The target is the acyl carrier protein of Paenibacillus.

Target sequence: MLNETNAFERLKKVLAESLDIEPNDIQLNQKLFVDYTVESTETLEITFRLEQEFDLTMEDDEFWNIANLIANNGMYNGKFTEEAVQLIQSNFDISEDVIQSLDSPFSIYHHITINDLLKYTLKKTNNS

Starting binder sequence: RRRRRRRDKLERLLELIEEKIREADDRDDPVEVKKRIINYINQIFFMTIYFREADDDDDDDDDDEVEEVVVDLFELLEELMKN

All structures and changes in binding described here are computed predictions, and none has been checked by experiment.

The first mutant is K9D+N39E. In the starting binder, which serves as the parent, Lys9 forms a salt bridge with target Glu45 and a hydrogen bond to the backbone of Ser18, while Asn39 hydrogen-bonds to target Glu59. Predicted affinity decreases. Asp9 finds no lasting partner, Glu39 sits beside the like charge of target Glu59, and binder Leu13 loses its contact with target Phe48. Repulsion between the new carboxylates and an acidic surface is the likely cause, though the two replacements cannot be separated.

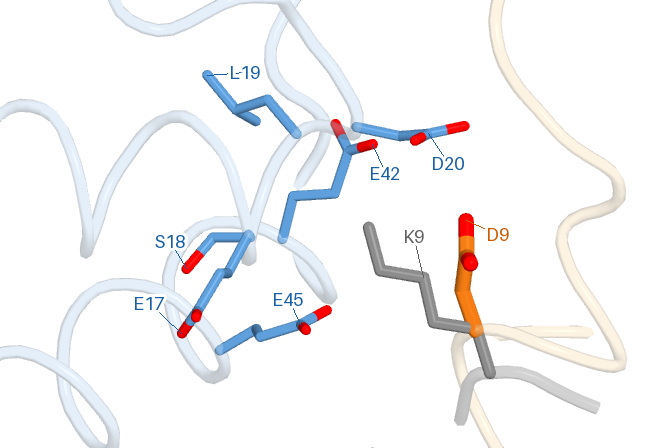
K9D beside target Ser18, Asp20, Glu42 and Glu45, with the old side chain gray, the new one orange and target residues blue. Here and below, any dashes link polar atoms that lie close in one sampled model; the text counts only contacts that most of the models share.

In L13H+I17V+N42M, the replaced Leu13 lies against target Glu45 and Phe48, Ile17 against target Leu44 and Phe48, and Asn42 hydrogen-bonds to target Asp60. The mutant ranks far worse than the parent. Its position on the target cannot be modelled reliably, so its contacts are unknown. A polar histidine and a shorter valine may weaken the nonpolar cover over Phe48, and methionine cannot reproduce the amide's hydrogen bond.

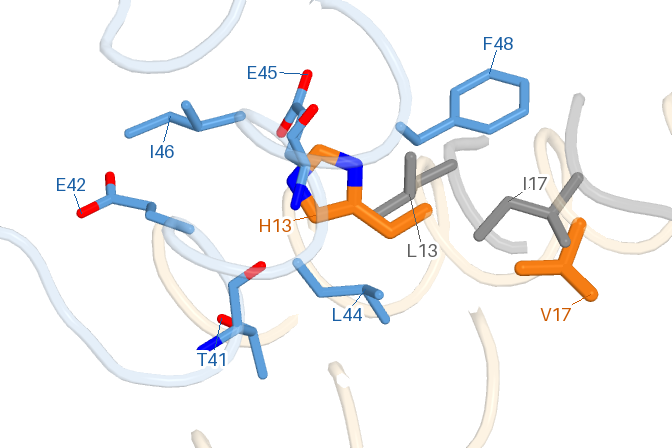
L13H+I17V superimposed on the parent's pose, near target Leu44, Glu45 and Phe48.

R6D+Y40G+Y50D alters both of the binder's first two helices. Arg6 pairs with target Glu39, Tyr40 rests on target Leu44 and hydrogen-bonds to Glu51, and Tyr50 meets the rings of target Phe33, Phe106 and Tyr109. This is a much poorer predicted binder, with no dependable model of the complex. Charge reversal, the removal of aromatic surface and a helix-weakening glycine could each contribute.

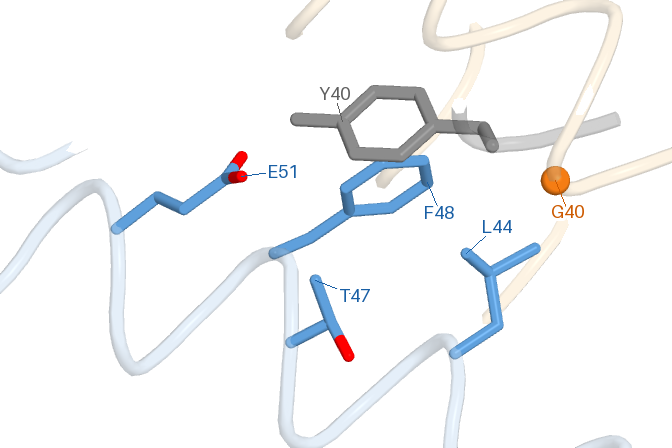
Y40G with target Leu44, Thr47, Phe48 and Glu51.

The single replacement F51L exchanges a binder ring that touches target Phe33, Val38, Glu39 and Ser40. Predicted affinity increases, and the mutant becomes the parent. Leu51 stays with Phe33 and Glu39 and reaches target Tyr109. Its neighbors adjust: binder Tyr50 leaves Phe33 and hydrogen-bonds to target Asn68, and binder Ala54 gains contact with target Phe106 as Ile49 loses it. The smaller, still nonpolar side chain probably lets this end of the helix settle more comfortably against the aromatic patch.

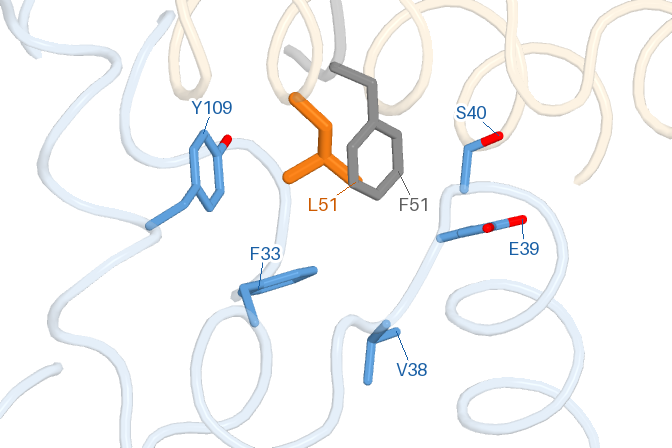
F51L among target Phe33, Val38, Glu39, Ser40 and Tyr109.

K9R+E65H changes two charged residues. In this parent, Lys9 bridges to target Glu45, touches Asp20 and bonds to the Glu17 backbone, but lies near the target's positive Arg49. Binder Glu65 lies near the target's negative Glu39. The mutant ranks about the same, and the parent is kept. Arg9 forms salt bridges with target Asp20, Glu42 and Glu45, while His65 only grazes target Thr41. The apparently better charge pairing brings no net gain, perhaps because exposed ion pairs compete with water.

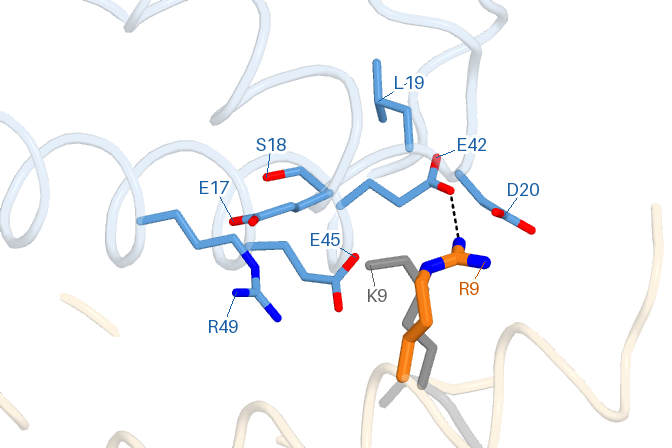
K9R with target Glu17, Asp20, Glu42, Glu45 and Arg49.

Next comes M47I+E53V. Binder Met47 nestles among target Phe33, Ser40, Thr43, Trp64 and Tyr109, and Glu53 leans on target Phe106. Predicted affinity decreases sharply, and no trustworthy binding arrangement emerges. This pocket plausibly needs the reach and flexibility of methionine, which the β-branched isoleucine lacks, although Val53 may share the blame.

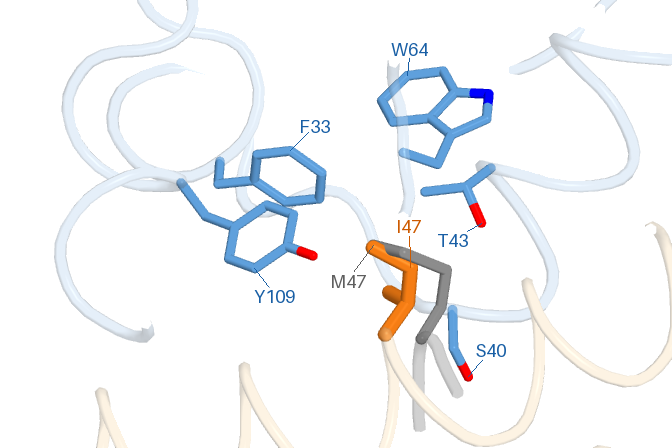
M47I amid target Phe33, Ser40, Thr43, Trp64 and Tyr109.

Of the residues replaced in R4K+K34L+I44L, only Ile44 has steady partners, target Ser40 and Thr41. The mutant ranks worse. Leu44 touches the same residues, Lys4 and Leu34 remain unengaged, and packing against target Asp20 passes from binder Lys9 to Arg5. These contacts do not explain the decline.

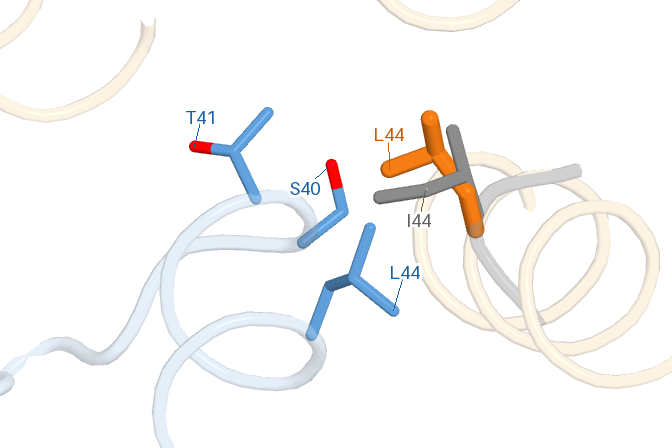
I44L next to target Ser40, Thr41 and Leu44.

K20V+T48S+D55Q replaces a lysine lying along target Phe48 and Gln52, a threonine hydrogen-bonded to target Ser40, and a loop aspartate hydrogen-bonded to target His110. The result is a better predicted binder, and all three replacements pass into the parent. Val20 keeps the lysine's partners, Ser48 just brushes Ser40, and Gln55 has no persistent contact. The lost hydrogen bonds thus appear dispensable. Valine may suit the Phe48 ring by offering compact nonpolar surface without a charge, but its contribution is not isolated.

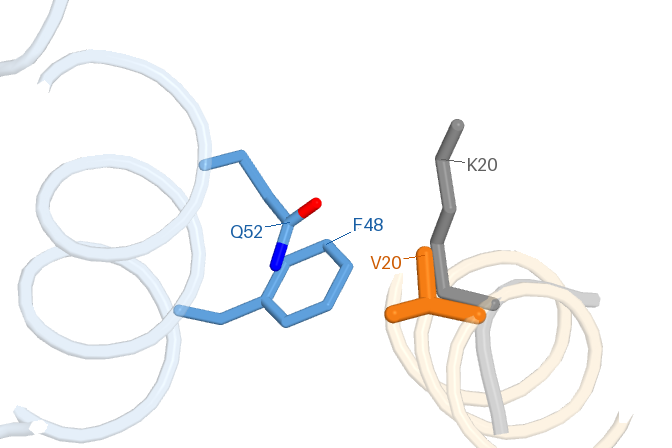
K20V facing target Phe48 and Gln52.

In R5Y+M47R+D61Q, the outgoing Arg5 forms a salt bridge with target Asp20, Met47 contacts target Phe33, Ser40, Trp64 and Tyr109, and Asp61 has no regular partner. The mutant ranks far worse and cannot be placed on the target with confidence. Burying a charge in a largely aromatic pocket is probably costly, as may be the loss of the salt bridge. Both mutants lacking Met47 fare badly, which suggests a need for its shape as well as its nonpolar character.

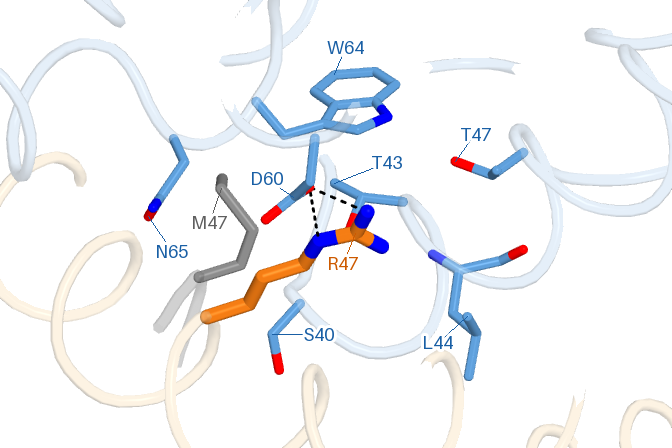
M47R with target Ser40, Thr43, Leu44, Asp60 and Trp64.

L13F+R36G+A54E acts at scattered sites. Binder Leu13 sits on target Glu45 and Phe48, Arg36 skims target Gln52, and Ala54 touches target His110 and bonds to it through its own backbone. A large decrease in predicted affinity follows, and the geometry of the complex is left uncertain. Crowding by the larger ring, a helix loosened by glycine and another negative charge facing an acidic protein are all possible causes.

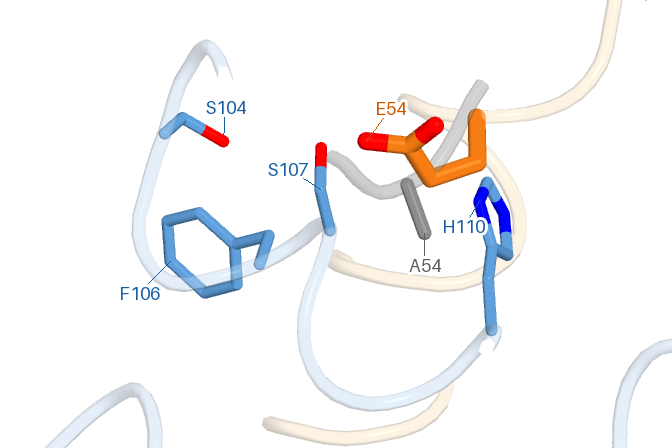
A54E near target Ser104, Phe106, Ser107 and His110.

R12I+I17T lies within the binder's first helix, where Arg12 has no stable contact and Ile17 touches target Leu44 and Phe48. This mutant ranks better and is adopted as the parent. Ile12 lightly meets target Glu45 and Arg49, and Thr17 retains only Phe48. Along the helix, binder Lys9, Leu13 and Leu16 gain packing against target Glu42, Thr41 and Arg49 respectively, while some contacts lapse, including the salt bridge from binder Lys35 to target Glu59. The benefit may come from a reseating of the helix more than from either new side chain's own contacts.

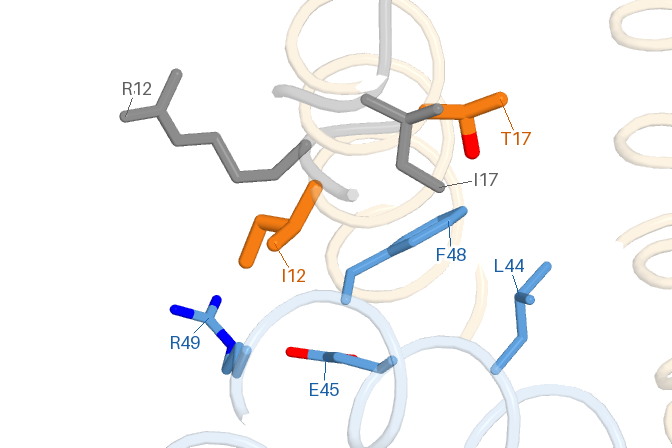
R12I+I17T opposite target Leu44, Glu45, Phe48 and Arg49.

L16A changes only Leu16, which now spans target Phe48 and Arg49. The mutant is a far poorer predicted binder. Ala16 still touches Phe48 but no longer reaches Arg49, and binder Glu65 comes near the like charge of target Glu39. Since alanine suits helices well, the loss most likely reflects the missing nonpolar bulk over the ring and the arginine's side chain.

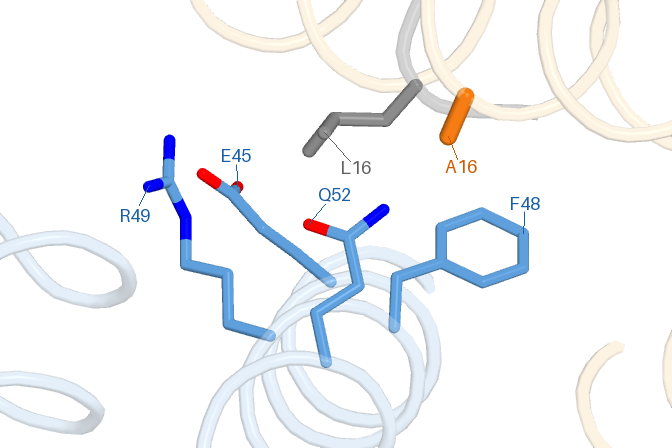
L16A with target Glu45, Phe48, Arg49 and Gln52.

K9R+K35R+A54I starts from a Lys9 paired with target Glu42, an unengaged Lys35, and an Ala54 that touches target Phe106 and bonds through its backbone to His110. Predicted affinity decreases greatly. Yet Arg9 bridges to target Glu39 and Glu42, Arg35 to target Glu59, and Ile54 meets target Phe106, Tyr109 and His110. Elsewhere, binder Leu51 loses Tyr109, binder Asp62 loses its hydrogen bond to target Ser40, and binder Glu65 approaches Glu39. These shifts do not clearly account for so large a drop, and added salt bridges evidently guarantee nothing.

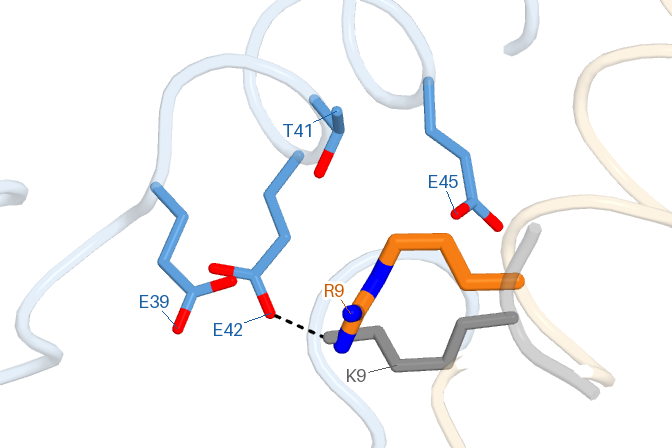
K9R beside target Glu39, Thr41, Glu42 and Glu45.

A54I+D59T+V70I again replaces the alanine beside target Phe106 and His110, along with two binder residues that make no sustained contact. Predicted affinity is essentially unchanged, so the parent stays. Ile54 lies against Phe106 and His110, while Thr59 and Ile70 remain unengaged. Binder Tyr50 loses its hydrogen bond to target Asn68 and Leu51 its contact with target Tyr109, which may offset any benefit of the larger side chain.

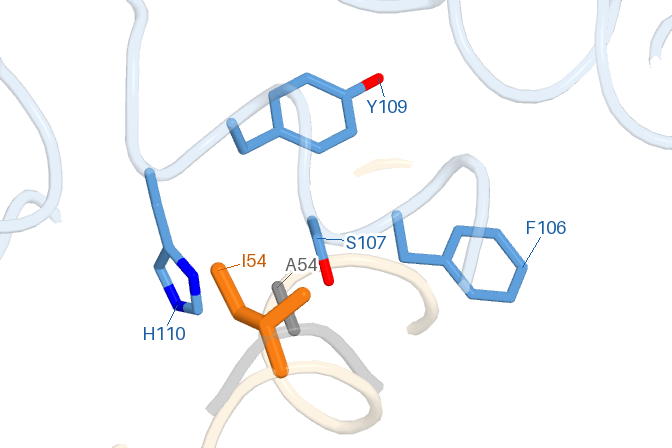
A54I in the triple mutant, with target Phe106, Ser107, Tyr109 and His110.

A54I alone isolates the change next to target Phe106 and His110. It ranks about level with the parent and is not retained. Ile54 keeps the backbone hydrogen bond and touches Phe106, Tyr109 and His110, but binder Leu51 again loses Tyr109, and Tyr50 loses target Ala67. Extra bulk here seems to trade one contact for another. The steep decline of K9R+K35R+A54I therefore probably involves the arginines, alone or in combination with Ile54.

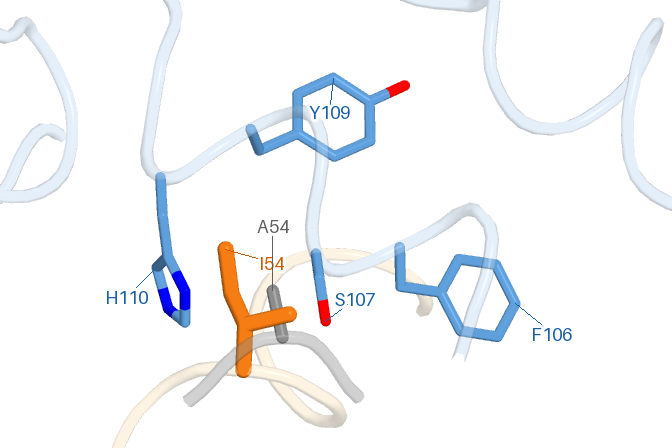
A54I on its own, with target Phe106, Ser107, Tyr109 and His110.

R3H+I44L replaces a loop arginine with no fixed partner and the isoleucine resting on target Thr41 and Leu44. The mutant ranks far worse. His3 makes glancing contact with target Asp20, the new leucine touches target Ser40, Thr41 and Leu44, and binder Glu65 nears target Glu39. The contacts offer no clear explanation. Both mutants containing I44L decline, however, hinting that isoleucine's shape matters here, although neither tests it alone.

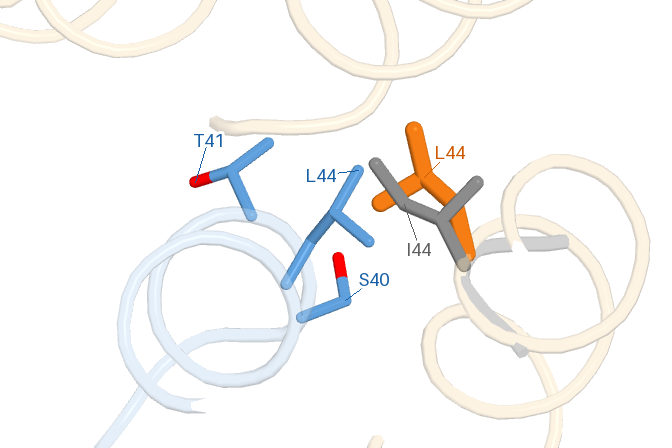
I44L against target Ser40, Thr41 and Leu44.

The best design overall is R12I+I17T+K20V+T48S+F51L+D55Q. It ranks far better than the starting binder, and its interface is modelled with confidence.

Final binder sequence: RRRRRRRDKLEILLELTEEVIREADDRDDPVEVKKRIINYINQIFFMSIYLREAQDDDDDDDDDEVEEVVVDLFELLEELMKN

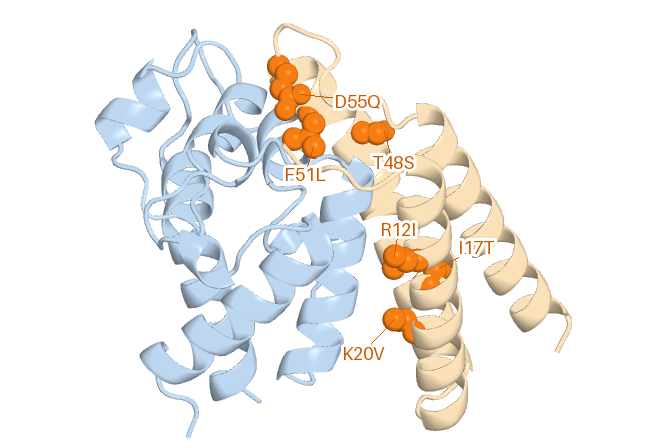
The final complex, with the target pale blue, the binder pale orange and the side chains that differ from the start as orange spheres.

For this target, the predictions favor a binder that covers two nonpolar patches with well-fitted side chains. Around target Phe48, the first helix supplies Leu13, Leu16, Thr17 and Val20. The case for leucine-sized bulk is clearest at position 16, whereas smaller residues serve at 17 and 20. From the second helix, Tyr40 adds an aromatic ring and a hydrogen bond to target Glu51, Gln43 bonds to target Thr43 and Thr47, and isoleucine appears preferable at binder position 44. At the patch formed by target Phe33, Trp64, Phe106 and Tyr109, the favored design keeps the flexible Met47 and aromatic Tyr50 and uses leucine instead of phenylalanine at 51, while alanine suffices at 54.

The predictions also favor keeping a positive residue at binder position 9 and a neutral amide at 39, both facing target carboxylates. They argue against acids at those sites, against shortening Leu16 and, less directly, against replacing Met47 or Ile44 or putting glycine in the second helix. Mutants that add salt bridges through arginine gain nothing, and the predicted improvements instead accompany modest changes in side-chain shape and polarity around the nonpolar patches.